A nanobody against a strand and helix of PurS

The surface covered by this nanobody lay on PurS, a bacterial subunit of phosphoribosylformylglycinamidine synthase. It centered on a β-strand of alternating acidic and hydrophobic residues, with backbone groups available for hydrogen bonding. Nearby, a helix offered a nonpolar patch and further negative charge.

The target sequence was: MKVRVHVQRRPGIADPEGSTTAQALRSLGFDGVQEVSIGRAIDVEVATDDAGSALDQVEAMCKQLLTNPVLEDFDLEVLA

The starting nanobody was: QVQLVESGGGLVQAGGSLRLSCAASRRTFRILETAWFRQAPGKEREFVAKIRSNGGTTTYGDSVKGRFTISRDKGKNTVYLQMDSLKPEDTAVYYCAASLTYSSRPDYINPDYWGQGTQVTVSS

A model of the two together, with the target as the first chain:
């Protein structure tokens, strides 16, 4: 079963990559850019046919390794 | 398309109880979180409670913790909100919302579907 992890910075946490990208876009003439937020997606394949088991395992992986618990939030999605 | 239908709203005296239901219109194997929100006239929509479809993990907003219980019916696509010890400040339109994702954020859902709402009125 395949689970997609969407990782993003927590609200209120600085996103230096996003801020730098927004400044660069404005320098290129995209003057209407207000905010750029940059995250990542991680696809994890788990050897189970139970979606709840897959989600529980991937959530544990996120808390222990795949994300920074101080700076980031994550959302999990079951893929086909 | 999934449609969410709330029911069970009504008028109740302070100290009373109501149970709200949120039924999905079709089998919803991809719905991972279901939540209740409420909105009183002139106020922002407020998170009330959330339940995960698997494992049944629940989260509650501070204003309802200890008085409200969210639960799921096994084998049915229905989520319930049991509201006990109701107060006049609980008066609001209550909305059901559903998400295709698990969120790591407490008191949050990334909603993909919303219900139409059901009115709850608590008289003093």
């Amino acid at each position: 079963m395949k689970v997609r992890v969407h990782v993003q910075r927590r609200p209120g946490i600085a996103d230096p990559e996003g801020s730098t990208t927004a400044q660069a876009l404005r320098s290129l003439g995209f003057d209407g850019v207000q905010e750029v937020s940059i995250g990542r997606a991680i696809d994890v394949e788990v050897a189970t046919d139970d979606a709840g088991s897959a989600l529980d395992q991937v959530e544990a992986m996120c808390k222990q390794l795949l994300t920074n618990p101080v700076l980031e939030d994550f959302d999990l999605e079951v893929l086909a | 398309q999934v449609q969410l239908v709330e029911s069970g709203g009504g008028l109740v005296q302070a100290g009373g109880s109501l149970r709200l239901s949120c039924a999905a219109s079709r089998r919803t194997f991809r719905i991972l979180e279901t939540a209740w929100f409420r909105q009183a006239p002139g106020k922002e929509r407020e998170f009330v409670a959330k339940i995960r479809s698997n494992g049944g993990t629940t989260t509650y907003g501070d204003s309802v913790k200890g008085r409200f219980t969210i639960s799921r019916d096994k084998g049915k696509n229905t989520v319930y909100l049991q509201m006990d010890s109701l107060k006049p400040e609980d008066t609001a339109v209550y909305y059901c919302a559903a998400s295709l994702t698990y969120s790591s954020r407490p008191d949050y859902i990334n909603p993909d579907y919303w219900g139409q709402g059901t009115q709850v009125t608590v008289s003093s």

Residues are numbered sequentially along each chain, without an antibody numbering scheme. All structures and binding effects described here were predicted by computation, and none was measured.

The nanobody's third binding loop, CDR3, ran along the strand, pairing its backbone with that of target Phe74 and Leu76. The other loops met the helix, where Leu32 of CDR1 rested on target Leu55 and Arg52 of CDR2 formed a salt bridge with target Glu59. Each mutant was made from the best design so far and compared with it.

The first mutant, L100G, removed a CDR3 side chain that only grazed target Leu76 and Glu77. The modelled interaction was essentially unchanged, and the replacement was not kept. Glycine grazed the same residues, suggesting that the leucine side chain contributed little.

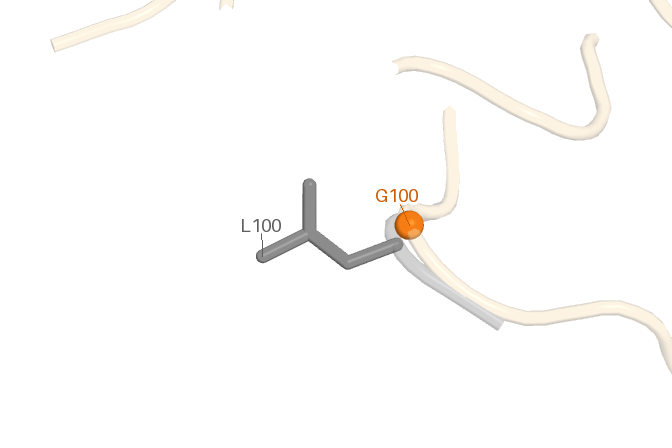
L100G is shown with the old side chain gray and the new residue orange; target residues, blue in other close-ups, are too distant to appear. Throughout, dashed lines are the polar contacts of just the one model drawn; only those that persist from model to model count as bonds in the text.

R105N replaced the CDR3 arginine that lay against target Asp73 and formed a salt bridge with it. The calculation disfavored this mutant. It could not be placed reliably on the target, perhaps because a short, neutral asparagine supplies neither arginine's reach nor its charge.

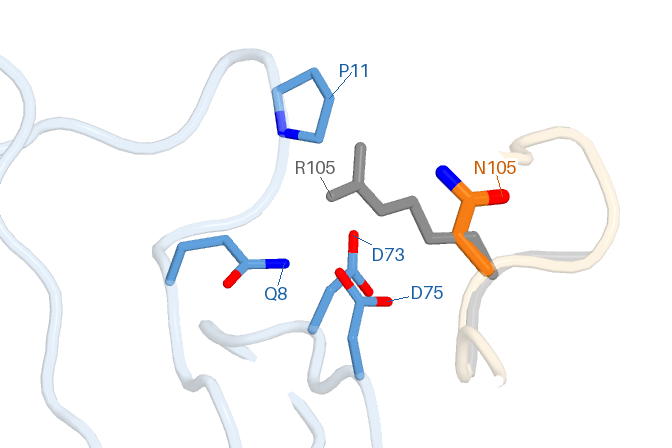
R105N is shown with target Gln8, Pro11, Asp73 and Asp75.

In R105S, the same partner of target Asp73 became serine. This was expected to hurt greatly. No dependable binding geometry emerged, but loss of the charge pair and most of the side chain's surface was a likely cause.

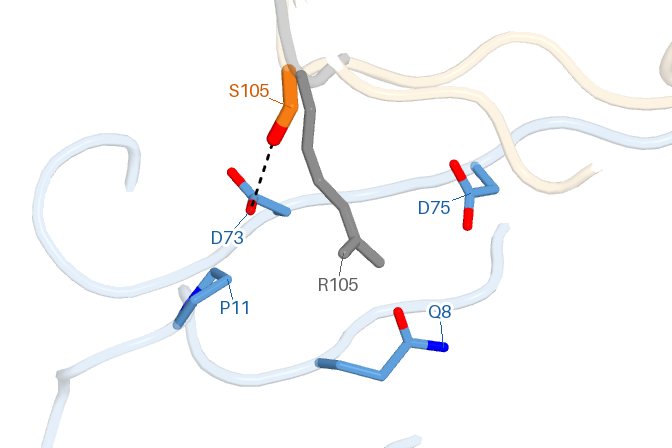
R105S is shown near target Gln8, Pro11, Asp73 and Asp75.

L100S/S104T altered both the lightly engaged Leu100 and Ser104, a CDR3 residue that nestled against target Phe74 and hydrogen-bonded to its backbone. The modelled interaction became much weaker, and the bound arrangement was uncertain. Since position 100 had tolerated glycine, threonine's extra methyl group may have crowded the backbone pairing, although neither replacement was tested alone.

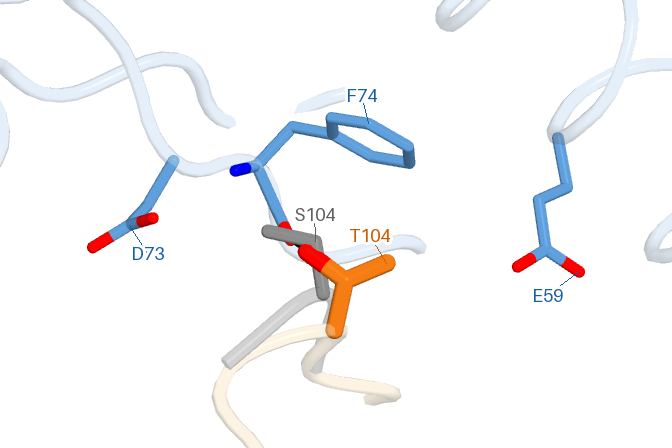
S104T is shown with target Glu59, Asp73 and Phe74.

Y102L changed a CDR3 tyrosine that leaned on target Leu55 and Leu76 and shared a backbone hydrogen bond with the latter. The calculation favored the mutant, which became the best design so far. Leucine preserved the backbone bond but lost the packing, so the contacts did not explain the gain.

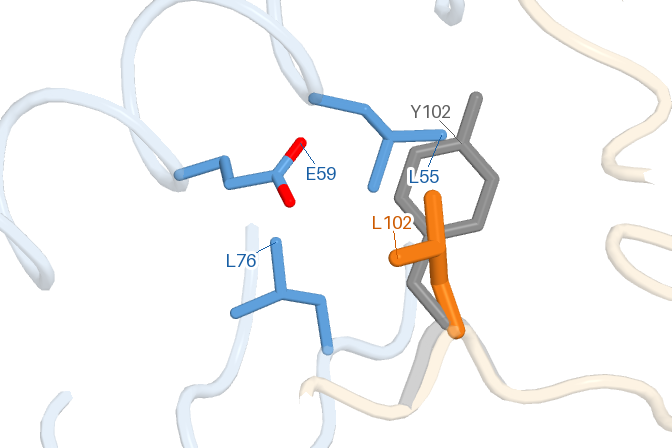
Y102L is shown among target Leu55, Glu59 and Leu76.

L102F/R105N exchanged the new leucine, bonded through its backbone to target Leu76, and Arg105, which in this model touched target Asp73 without a salt bridge. The pair was strongly disfavored and gave no trustworthy complex. R105N alone had cost less in the starting design, hinting that phenylalanine added to the penalty.

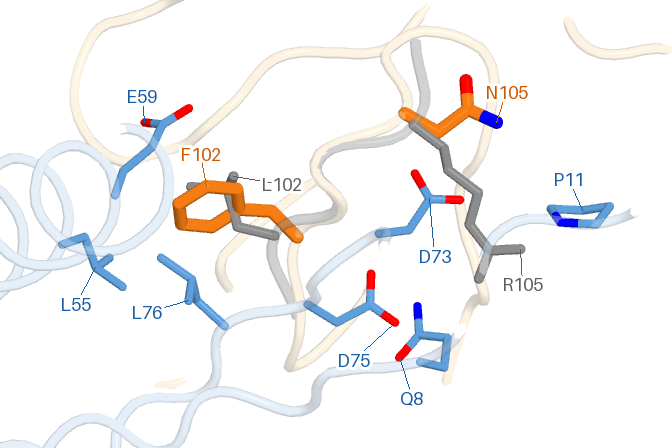
L102F/R105N is shown with target residues including Leu55, Asp73 and Leu76.

T101Y put an aromatic ring in place of a CDR3 threonine that only brushed target Asp75, Leu76 and Glu77. The modelled interaction grew stronger, and Tyr101 was carried forward with Leu102. The tyrosine packed against target His6, Asp75 and Glu77, probably covering a stretch of sheet that threonine was too small to span.

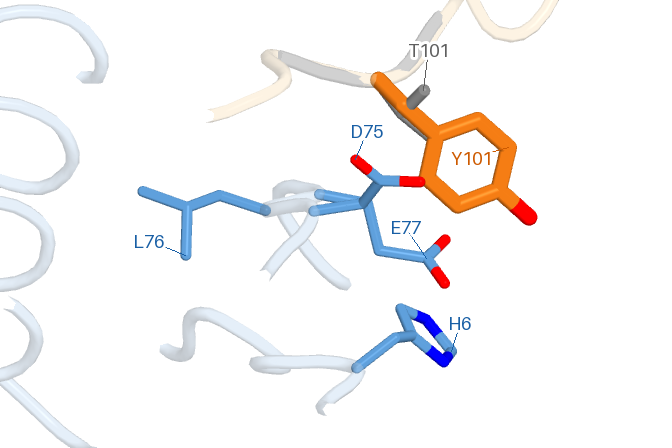
T101Y is shown with target His6, Asp75, Leu76 and Glu77.

R30M/R105F replaced Arg30 of CDR1, by now only skimming target Val78, and Arg105, again salt-bridged to target Asp73. The calculation disfavored this combination heavily. With no reliable structure, the cause remained uncertain, though the result fitted the earlier losses at position 105.

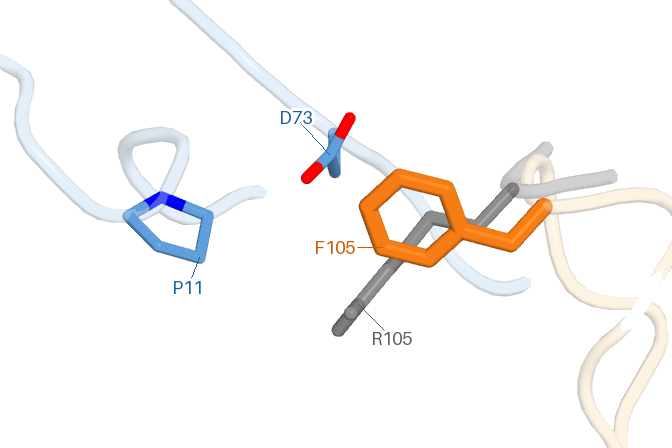
R105F is shown beside target Pro11 and Asp73.

Y101N/R105I changed the tyrosine lying over target His6, Asp75 and Glu77 together with the arginine paired with target Asp73. A large weakening was predicted, and the nanobody's placement was unresolved. Both original side chains had appeared useful, so either loss could have contributed.

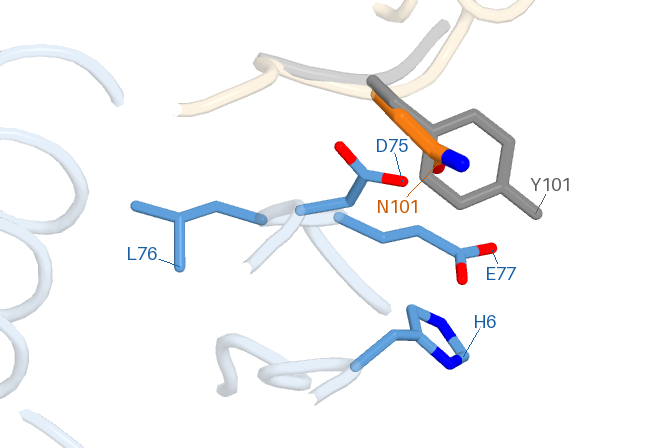
Y101N is shown with target His6, Asp75, Leu76 and Glu77.

S103Y/S104G replaced adjacent CDR3 serines, the first hydrogen-bonded to target Asp75 and the second to the backbone of target Phe74. The modelled interaction was far weaker. New contacts could not be assigned with confidence. Tyrosine may have been too bulky, while glycine would remove a hydroxyl and could loosen the loop, but their effects were not separated.

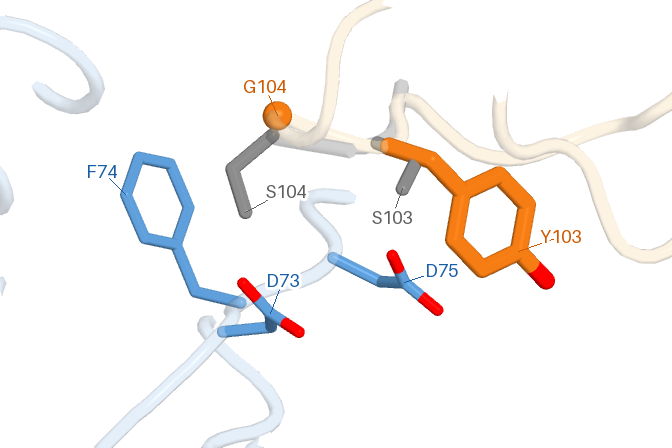
S103Y/S104G is laid onto the earlier design's pose, with target Asp73, Phe74 and Asp75.

T57R introduced a positive charge at a CDR2 position with no persistent target contact. The calculation was indifferent, and threonine stayed. The arginine formed a salt bridge with target Glu59 but also approached target Lys63, so attraction and repulsion may have cancelled.

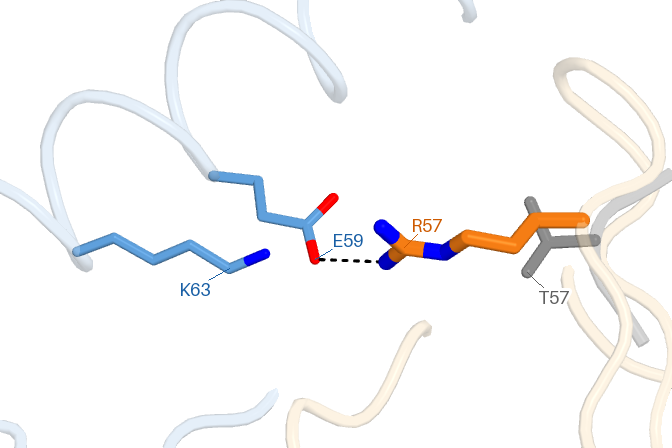
T57R is shown with target Glu59 and Lys63.

S103K placed lysine where serine had hydrogen-bonded to target Asp75. The replacement was expected to hurt severely. Yet lysine packed against Asp75 and formed a salt bridge with it, and nanobody Asn54 gained contact with target Leu55. These contacts did not account for the loss. Possibly the cost of confining a long, charged side chain and stripping away its water outweighed the new attraction.

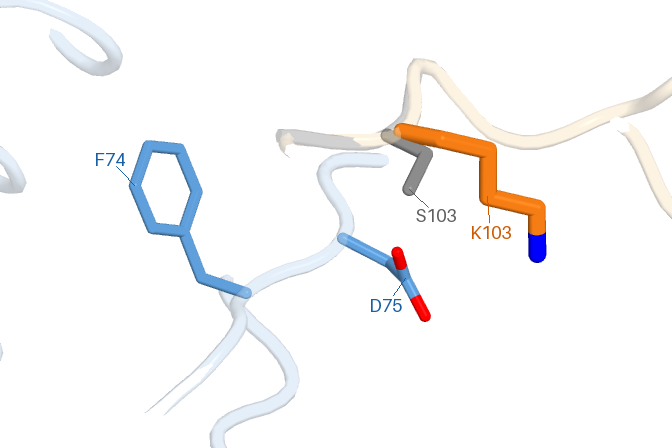
S103K is shown beside target Phe74 and Asp75.

N110F changed a CDR3 asparagine in marginal contact with target Asp75. The modelled interaction weakened. Phenylalanine found no lasting partner on the target, and so small a change in contact left the reason unclear, although asparagine may have supported the loop's shape.

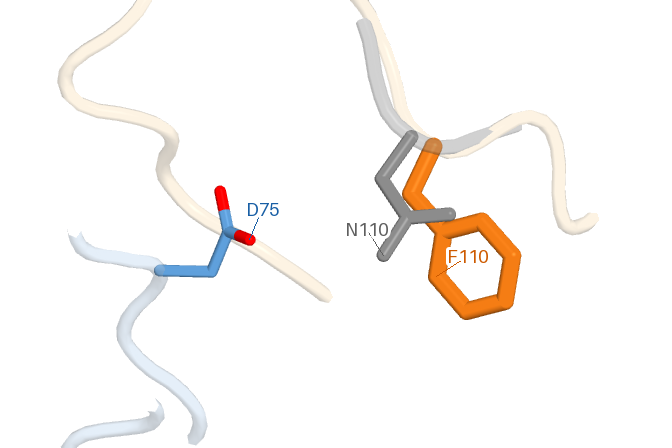
N110F is shown with target Asp75.

N54F/D112N involved two loops. Asn54 of CDR2 sat against target Gly52 and hydrogen-bonded to its backbone and to target Asp56, whereas Asp112 of CDR3 had no regular target contact. The calculation favored the pair, and both replacements entered the best design so far. Phe54 gave up the hydrogen bonds and spread over target Ala51, Gly52 and Leu55, while Asn112 stayed out of contact. Alanine and glycine leave room for a ring to lie on a helix, which made this packing a plausible explanation, though neither replacement was isolated.

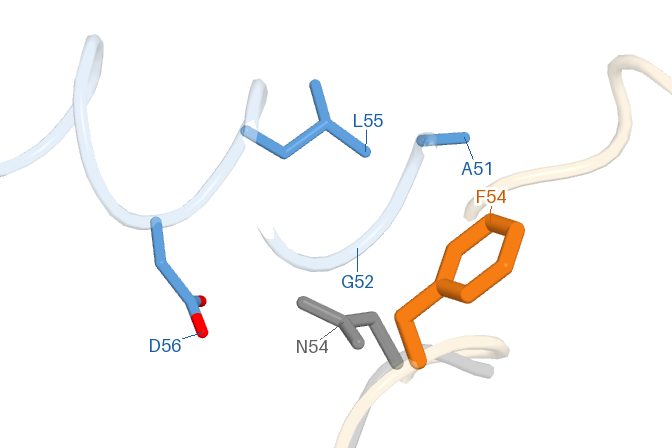
N54F is shown with target Ala51, Gly52, Leu55 and Asp56.

T57R was then made in this new background, where Thr57 still lacked a stable target partner. The predicted interaction hardly moved, and the mutant was set aside. This time arginine lay near the like charge of target Lys63 without forming a salt bridge, suggesting that its earlier pairing with target Glu59 mattered little.

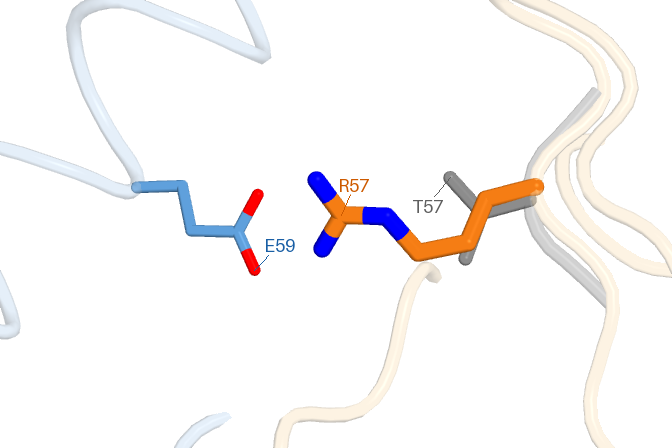
T57R is shown with target Glu59.

R30K/L100N altered Arg30, at the fringe of target Val78 and Ala80, and Leu100, at the fringe of target Leu76 and Glu77. It was expected neither to help nor to hurt, and was not retained. Lys30 made no consistent contact and Asn100 remained marginal, as would suit two peripheral positions.

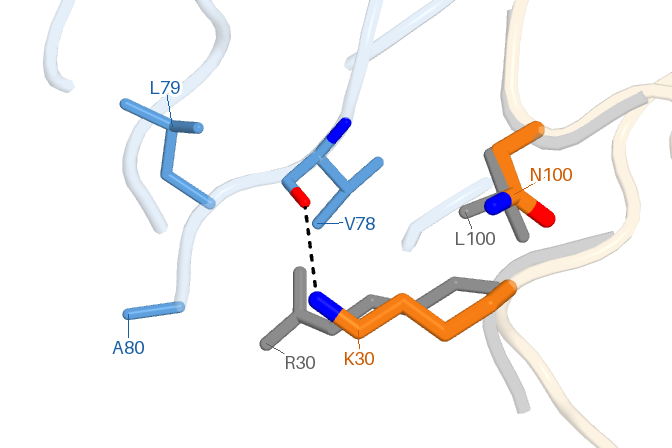
R30K/L100N is shown with target Val78, Leu79 and Ala80.

T34M lengthened a CDR1 residue that had no sustained contact with PurS. The modelled interaction stayed about the same, so threonine was kept. Methionine did not engage the target either, which probably explained the lack of effect.

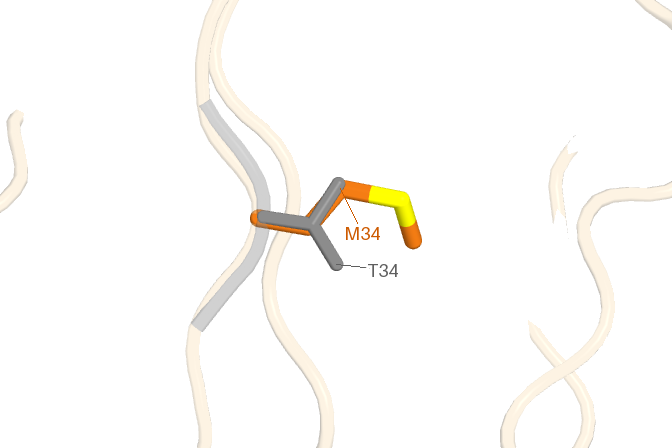
T34M is shown with no target residue near enough to draw.

R105L substituted a hydrophobic side chain for the arginine that packed and paired with target Asp73. The calculation disfavored it. Leucine still rested against Asp73 but could not form the salt bridge, implying that packing alone was an incomplete substitute.

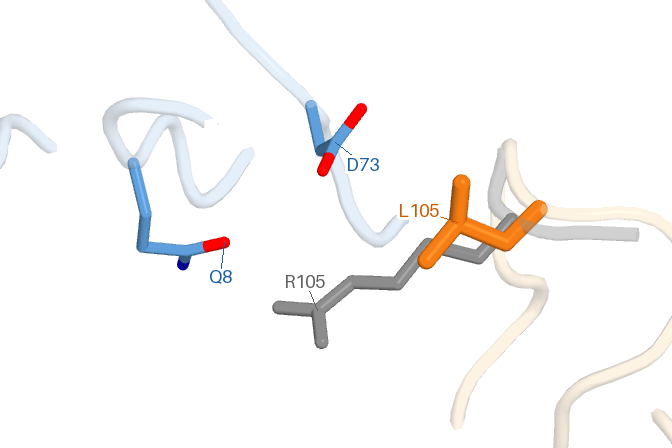
R105L is shown with target Gln8 and Asp73.

R105N was also repeated in the best design so far, where arginine held those same contacts with target Asp73. The modelled interaction got weaker. Asparagine scarcely reached the aspartate, consistent with a need for length and positive charge at this position.

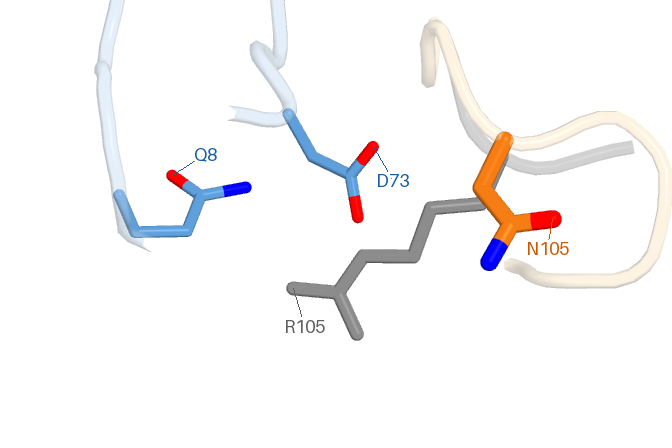
R105N is shown with target Gln8 and Asp73.

The best design overall carried N54F/T101Y/Y102L/D112N. The calculation favored it over the starting nanobody by a wide margin, and its interface was predicted with moderate confidence.

Its sequence was: QVQLVESGGGLVQAGGSLRLSCAASRRTFRILETAWFRQAPGKEREFVAKIRSFGGTTTYGDSVKGRFTISRDKGKNTVYLQMDSLKPEDTAVYYCAASLYLSSRPDYINPNYWGQGTQVTVSS

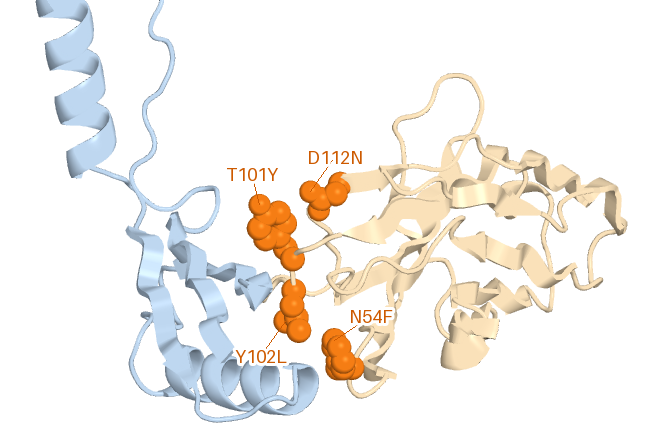
The final complex is shown with the target pale blue, the nanobody pale orange and the side chains that differ from the start as orange spheres.

Taken together, the predictions favored a binder that laid residues 101 to 105 along the PurS strand, with backbone hydrogen bonds from positions 102 and 104 to target Leu76 and Phe74. They preferred tyrosine at 101 over target His6, Asp75 and Glu77, leucine rather than tyrosine at 102, small serines at 103 and 104, and arginine at 105 opposite target Asp73. On the helix, the favored design placed Phe54, introduced together with Asn112, on the nonpolar patch. It also kept Leu32 against target Leu55 and Arg52 paired with target Glu59, though neither was varied.

The replacements tried at binder positions 30, 34, 57 and 100 brought no predicted gain. The calculations argued against replacing Arg105, disturbing the serine pair or putting phenylalanine at 110. Although the surface was acidic, added positive charge made no appreciable difference at 57 and was strongly disfavored at 103, even when it formed a salt bridge.